# Design review: a nanobody against a Labedella DUF4180 protein

The nanobody covered a mostly helical surface of the DUF4180 domain-containing protein from Labedella, where small and hydrophobic residues lay among polar and charged ones. All structures and binding effects described here came from computation, not measurement.

Target sequence: MESITYGENTVLLVDELGGALSTPDDATTLLEAAFSEHATVVAVPVGRFDPLFFDLSTGFAGEFLQKFVTYRIAIAIVGDISETIAGSAALSAFVVESNRGAHVWFVPDVSAIESLVGRLDPR

Starting nanobody: QVQLVESGGGSVQAGGSLRLSCAASGQTLSSYSGGWFRQAPGKEREGVAALVRSDGEAYYADSVKGRFTVSLDNAKNTVYLQMNSLKPEDTALYYCAAFRFNFGPDSSNLLTFYWGQGTQVTVSA

This is the structural model for those sequences.
């Protein structure tokens, strides 16, 4: 995994290739890597998630993402989810509300994170 | 705990209208968003409409935009789904949901969902 830095914020870049992220323990593994790299943000390609992540009614997204909120590490979900959003009112609402905050971001590409890191509390 | 009971389902011909109701008990819906999901036989559950408490905005799946309207009556503790211009592909079991997004660092539940048992909507050609 590589990282990039925007001012005081280090972004850990999760590889596009790898096993499906499908459990809350997978979130713990990413957070351990983030702590090792002193990252404030973890960027995860959309293709790394088990498809059930995007069905909010399964509870998977909530459990997975809660780990990041608890440990105060932001997570950016990177890629095109336009078709998935079109099929779900709840996911559409979650994406809009998430993107207003400083915890979970849905972005088209990694470069969009640069403008968002200013929302993070100084540490 | 929130308990949810749907009503207003039934059979209607294509082009018709139905209004679904979802009465909440146990807690008020004042701090929850209200939404509707549907599932047809052999298909995945689809989130069709949501009225989000935090911004007051309604969200719709593309398949129902312009035809369905979600609303909330706080005094009656009830979420509604007005379904107009119904099509055979709207045939499904419709579930009410009460939900909340909790992004605070002290939250133990980022997403909270409560579900009704469902009400059948059948649209004949």
């Amino acid at each position: 995994m590589e990282s990039i830095t925007y001012g005081e914020n280090t972004v850990l870049l999760v590889d596009e290739l790898g096993g499906a992220l499908s459990t809350p323990d997978d979130a713990t593994t990413l957070l351990e890597a983030a702590f090792s790299e002193h990252a404030t943000v973890v960027a995860v390609p959309v293709g790394r998630f088990d498809p059930l992540f995007f069905d909010l009614s399964t509870g998977f997204a909530g459990e997975f993402l809660q780990k990041f909120v608890t440990y105060r590490i932001a997570i950016a979900i990177v890629g095109d989810i336009s078709e998935t959003i079109a099929g779900s009112a709840a996911l559409s609402a979650f994406v809009v509300e998430s993107n207003r905050g400083a915890h979970v971001w849905f972005v088209p590409d990694v470069s969009a994170i640069e403008s968002l890191v200013g929302r993070l509390d100084p540490r | 705990q929130v308990q949810l009971v749907e009503s207003g389902g039934g059979s209607v011909q294509a082009g018709g209208s139905l209004r679904l109701s979802c009465a909440a008990s146990g807690q008020t819906l004042s701090s929850y968003s209200g939404g509707w999901f549907r599932q047809a036989p052999g298909k995945e559950r689809e989130g069709v409409a949501a009225l989000v408490r935090s911004d007051g905005e309604a969200y719709y799946a593309d398949s129902v935009k312009g035809r369905f309207t979600v609303s909330l009556d706080n005094a009656k503790n009830t979420v509604y789904l007005q379904m107009n211009s119904l099509k055979p592909e709207d045939t499904a079991l419709y579930y009410c949901a009460a939900f909340r997004f909790n992004f605070g660092p002290d939250s133990s539940n980022l997403l909270t969902f409560y579900w009704g048992q469902g009400t059948q909507v059948t649209v004949s050609a």

Numbering is sequential along each chain and follows no antibody scheme. The binder's CDR2 loop lay along the target helix spanning A89 to R100, while CDR3 covered target F94 and reached L56, Q66 and H103. All replacements were in the binder, and the starting design was the first lead.

## 1. F103V, P105L and F113V

In CDR3, F103 rested against target F94, S98, H103 and V104, P105 grazed target V69 and R72, and F113 met target L56. Predicted affinity fell sharply. The mutant could not be placed reliably on the target, so lost aromatic packing was only a possible explanation.

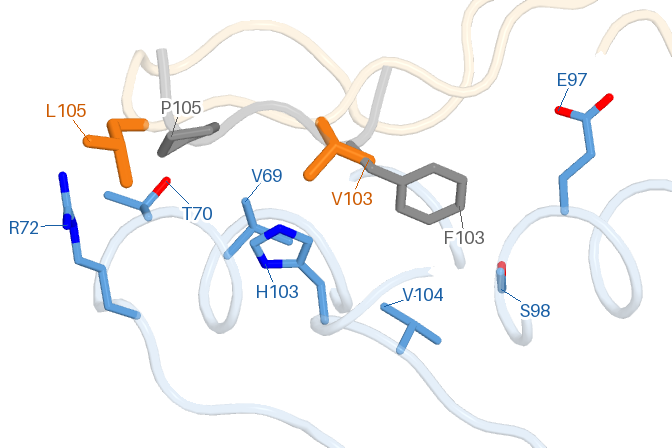
F103V and P105L near target V69, R72, H103 and V104, with old side chains gray, new ones orange and target residues blue. Throughout, dashed lines are the polar contacts of just the one model drawn; the description keeps to bonds found in a majority of the models.

## 2. L111D

CDR3's L111 sat among target L56, A61, G62 and F94. Aspartate brought a large fall in predicted affinity. It held no stable contact, probably because this nonpolar patch offered nothing to offset the cost of burying a charge.

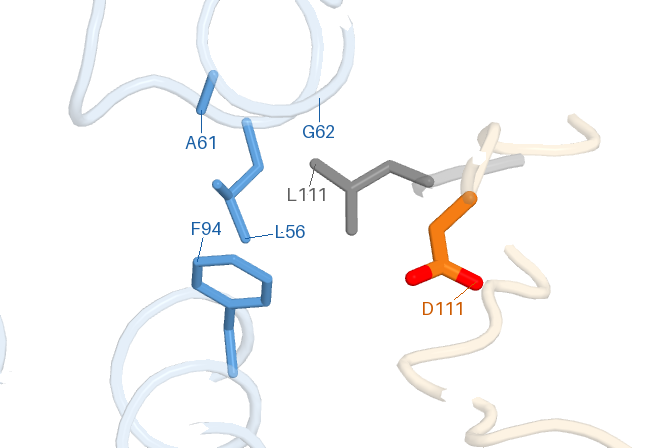
L111D beside target L56, A61, G62 and F94.

## 3. S54N, Y59D and G104Y

In CDR2, S54 hydrogen-bonded to target E97 and Y59 lay across target A89, S92, A93 and V96; CDR3's G104 brushed target V69. Predicted affinity fell steeply. N54 lost its bond and D59 reached only target S92, although Y104 gained a backbone hydrogen bond to target Q66. The CDR2 losses plausibly outweighed that gain.

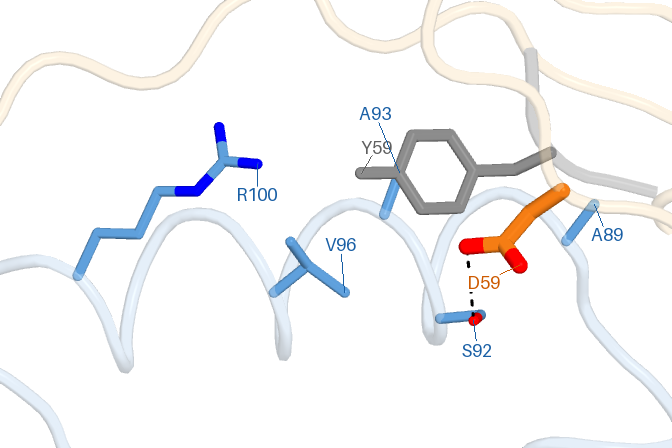
Y59D with target A89, S92, A93 and V96.

## 4. F103A

This mutant removed only the CDR3 ring that met target F94, S98, H103 and V104. Predicted affinity fell. Alanine merely skimmed target H103, and binder F101 lost its packing against target A93 and E97, suggesting that the ring both filled space and supported its neighbor.

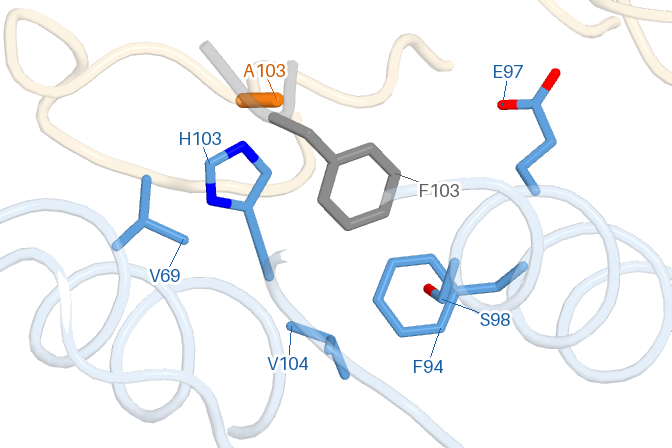
F103A facing target F94, S98, H103 and V104.

## 5. L111I

The leucine against target L56, A61, G62 and F94 became its isomer, isoleucine. Predicted affinity rose, and the mutant became the current lead. I111 kept target A61, G62 and F94, while binder F101 picked up target L56. Branching nearer the backbone may have fitted this patch better while preserving its nonpolar character.

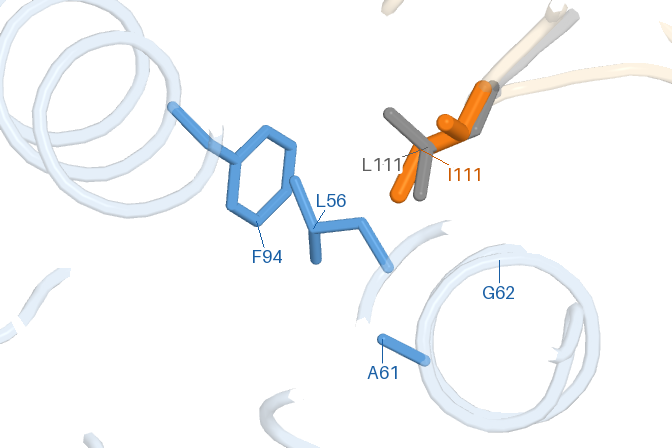
L111I among target L56, A61, G62 and F94.

## 6. V52L and L110T

CDR2's V52 touched target A93. CDR3's L110 lay against target L65, Q66 and F94, with a backbone hydrogen bond to Q66. A large rise in predicted affinity made this pair part of the current lead.

L52 still met target A93. T110 kept the backbone bond and the contact with target F94, and added hydrogen bonds to the side chain and backbone of target Q66. Threonine's hydroxyl likely helped, although neither replacement was tested alone.

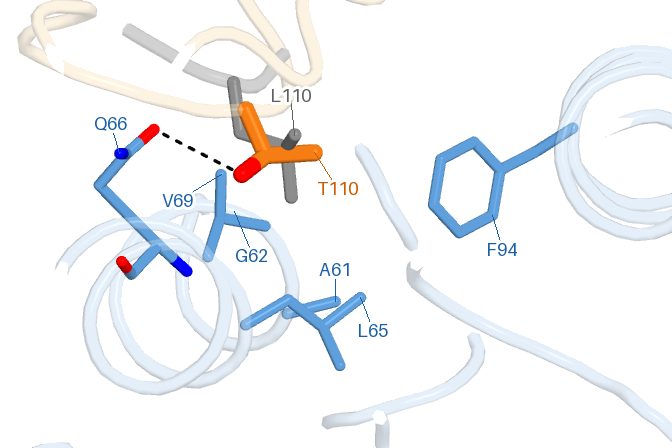
L110T beside target L65, Q66 and F94.

## 7. F103N and S108G

Within CDR3, F103 covered target F94, S98, H103 and V104, while S108 only grazed target Q66. The mutant's predicted affinity fell far below the current lead's. N103 traded packing for hydrogen bonds with target E97 and H103, and G108 stayed marginal. Polar bonds apparently could not replace the ring, though glycine may also have loosened the loop.

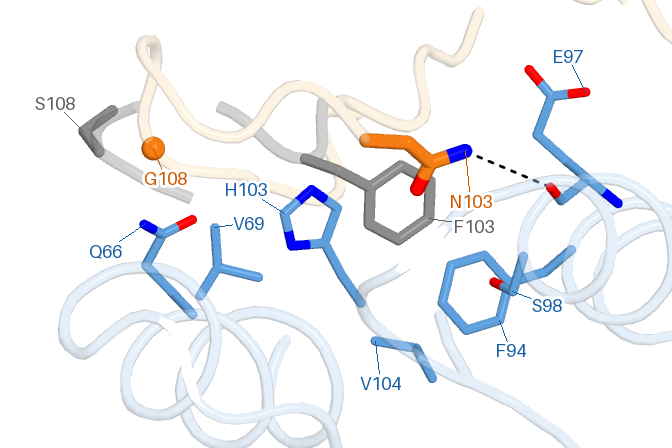
F103N and S108G with target Q66, F94, E97 and H103.

## 8. S54G and S107T

Both serines made hydrogen bonds, S54 in CDR2 to target E97 and S107 in CDR3 to target Q66. Predicted affinity dropped sharply. T107 preserved its bonds, but G54 lost contact, and binder L52 and D55 lost packing against target A93 and R100, respectively. This pointed tentatively to a loosened CDR2.

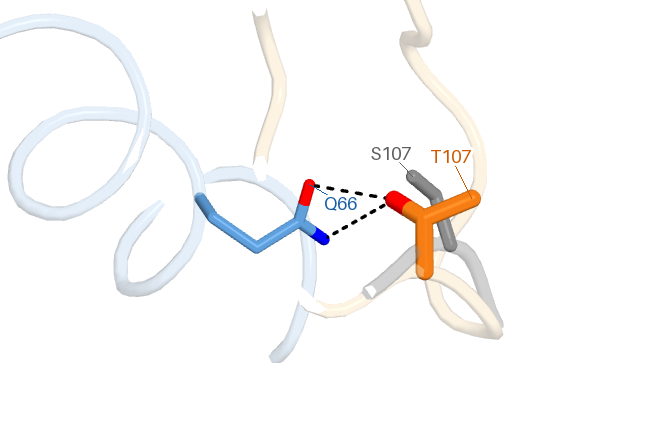
S107T next to target Q66.

## 9. L52W, Y59F and N102D

CDR2's L52 and Y59 shared target A93, with Y59 also spanning target A89, S92 and V96; CDR3's N102 lightly touched target Q66. The fall in predicted affinity was large. No dependable bound arrangement emerged, so contacts could not explain it, though crowding by tryptophan was conceivable.

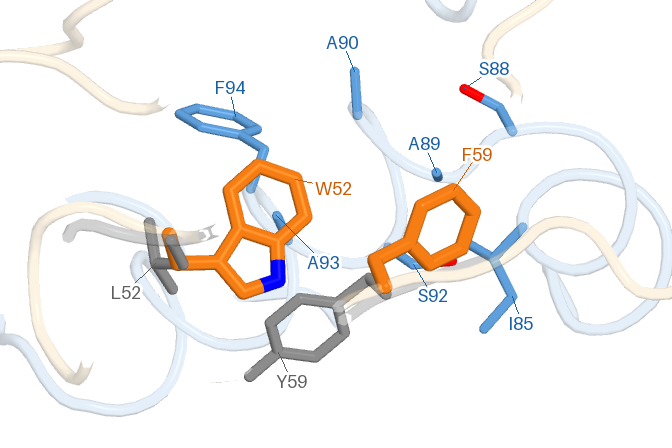
Y59F and L52W laid onto the earlier design's pose, near target A89, S92 and A93.

## 10. S33N, N102D and G104S

CDR1's S33 had no lasting target contact. In CDR3, N102 brushed target Q66 and G104 made a backbone hydrogen bond to it. Predicted affinity rose, and all three replacements entered the current lead. Their own contacts were unchanged, while binder P105 settled against target R72. A subtle change in loop shape was possible, but the contacts gave no clear cause.

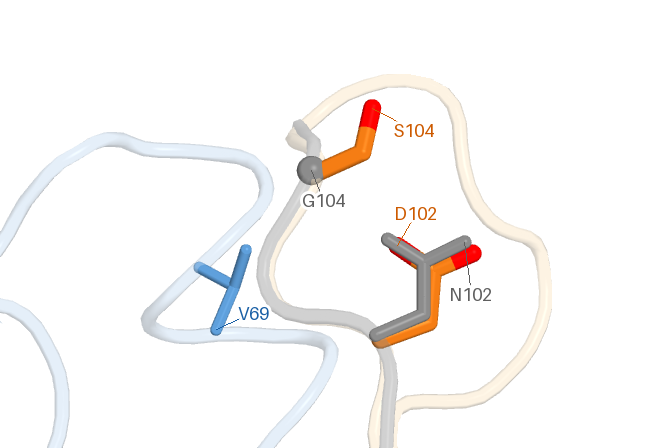
G104S and N102D near target V69.

## 11. S108N

CDR3's S108 made only glancing contact with target Q66. Predicted affinity held about level, and the current lead kept serine. Asparagine touched the same residue just as lightly, suggesting that this side chain contributed little.

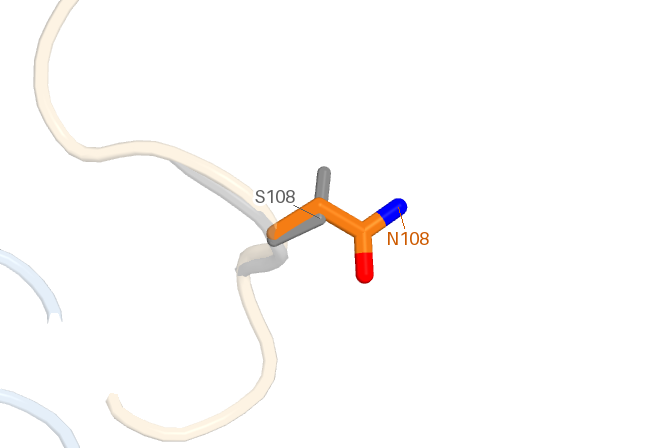
S108N, with no target residue close enough to draw.

## 12. Y59N, F101Y and I111M

CDR2's Y59 covered target S92, A93 and V96. In CDR3, F101 met target A93, F94 and E97, and I111 met target L56, A61, G62 and F94. Together the replacements greatly lowered predicted affinity. M111 kept its partners, but Y101 lost target A93, N59 retained only A93, and binder S54 lost its bond to target E97. Poorer coverage of that helix probably contributed.

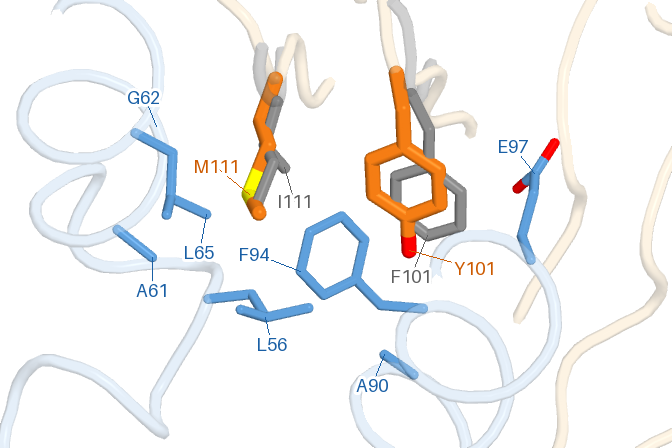
I111M and F101Y with target L56, G62, F94 and E97.

## 13. Y59R, F101Y and F113L

Binder Y59 and F101 lay along the helix around target A93, and F113 rested on target L56 and S57. Predicted affinity fell heavily. R59 kept its packing but brought positive charge near target R100, Y101 added a hydrogen bond to target A90, and L113 scarcely reached target L56. Repulsion and lost packing may both have mattered.

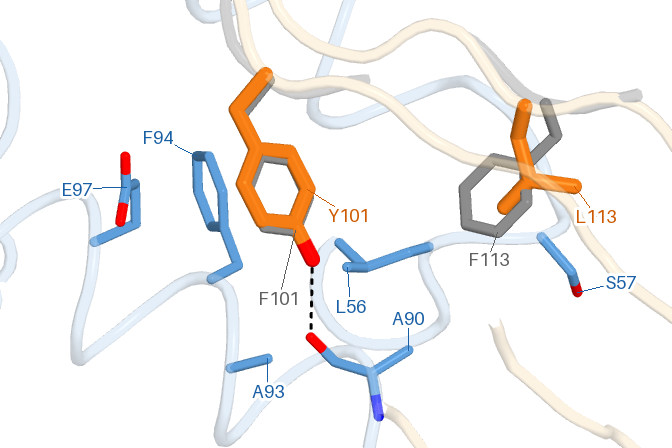
F101Y and F113L near target L56, S57, A90 and F94.

## 14. F101Y

Here the only change was a hydroxyl on the CDR3 ring touching target A93, F94 and E97. Predicted affinity fell. Tyrosine kept those contacts, reached target L56 and hydrogen-bonded to the backbone of target A90. Contacts thus did not explain the loss; stripping water from the hydroxyl may have cost more than the bond returned.

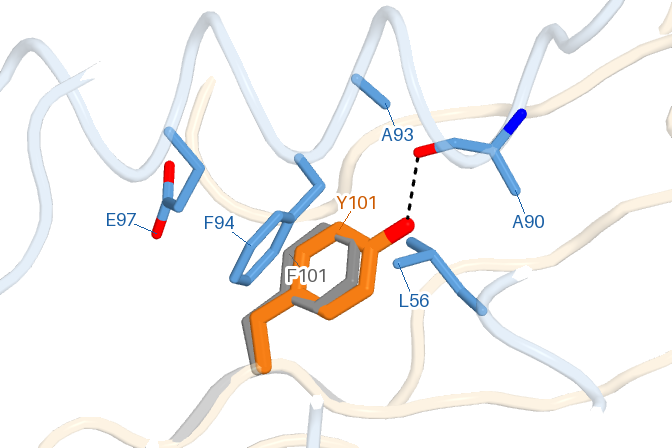
F101Y among target L56, A90, A93, F94 and E97.

## 15. I111V

CDR3's I111 occupied the patch formed by target L56, A61, G62 and F94. Valine left predicted affinity essentially unchanged, and isoleucine stayed. V111 touched only target G62 and F94, hinting that nonpolar branching near the backbone mattered more than reach.

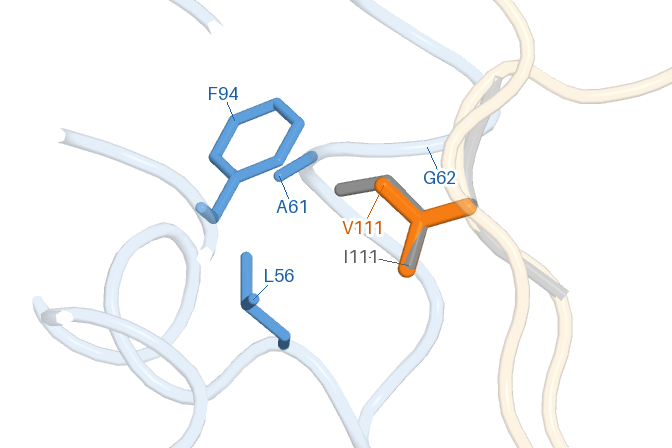
I111V facing target L56, A61, G62 and F94.

## 16. F101P

Proline replaced the CDR3 phenylalanine lying against target A93, F94 and E97. The result was a fall in predicted affinity. P101 lost target A93, binder T110 lost target F94, and polar contacts around target E97 and R100 rearranged. Proline's smaller surface and constrained backbone may have disturbed the fit.

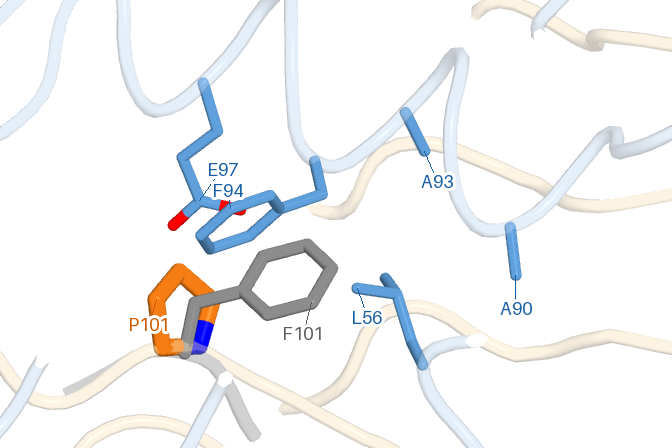
F101P beside target A93, F94 and E97.

## 17. D55T, S107D and T110D

CDR2's D55 formed a salt bridge with target R100. CDR3's S107 and T110 hydrogen-bonded to target Q66, and T110 also met target L65 and F94. Predicted affinity fell by a wide margin. The salt bridge vanished, D107 disengaged, and D110 lost those hydrophobic partners and some bonding to target Q66. Any of these losses could have contributed.

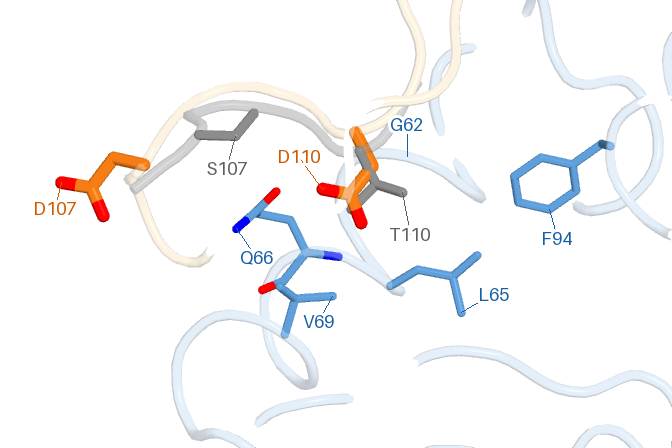
T110D and S107D with target L65, Q66 and F94.

## The final design and what the target favored

The best design was mutant 10, carrying S33N, V52L, N102D, G104S, L110T and L111I. Its predicted affinity stood far above the starting design's, and its interface was modelled with confidence.

Final nanobody: QVQLVESGGGSVQAGGSLRLSCAASGQTLSSYNGGWFRQAPGKEREGVAALLRSDGEAYYADSVKGRFTVSLDNAKNTVYLQMNSLKPEDTALYYCAAFRFDFSPDSSNTITFYWGQGTQVTVSA

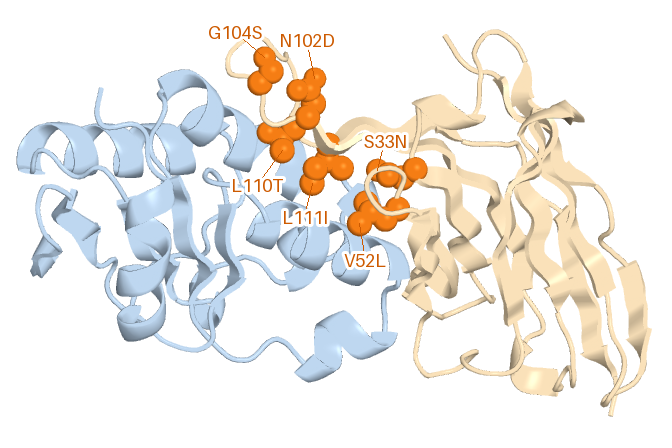
The final complex, with the target pale blue, the binder pale orange and side chains that differ from the start as orange spheres.

The predictions favored a hydrophobic CDR3 core around target F94. At binder position 101, phenylalanine outperformed tyrosine and proline, and at 103 it outperformed alanine. Position 111 did best with isoleucine or valine. Beside this core, threonine at binder position 110 offered hydrogen bonds to target Q66, although its gain was inseparable from V52L. Likewise, binder N33, D102 and S104 were supported only as a group.

Combined replacements suggested, less firmly, keeping binder Y59 across target S92, A93 and V96, binder S54 bonded to target E97, binder D55 paired with target R100, and binder F113 against target L56. The predictions argued against charge at binder position 111 and against shrinking the core rings. More tentatively, they disfavored aspartate at 110, tryptophan at 52 and positive charge near target R100.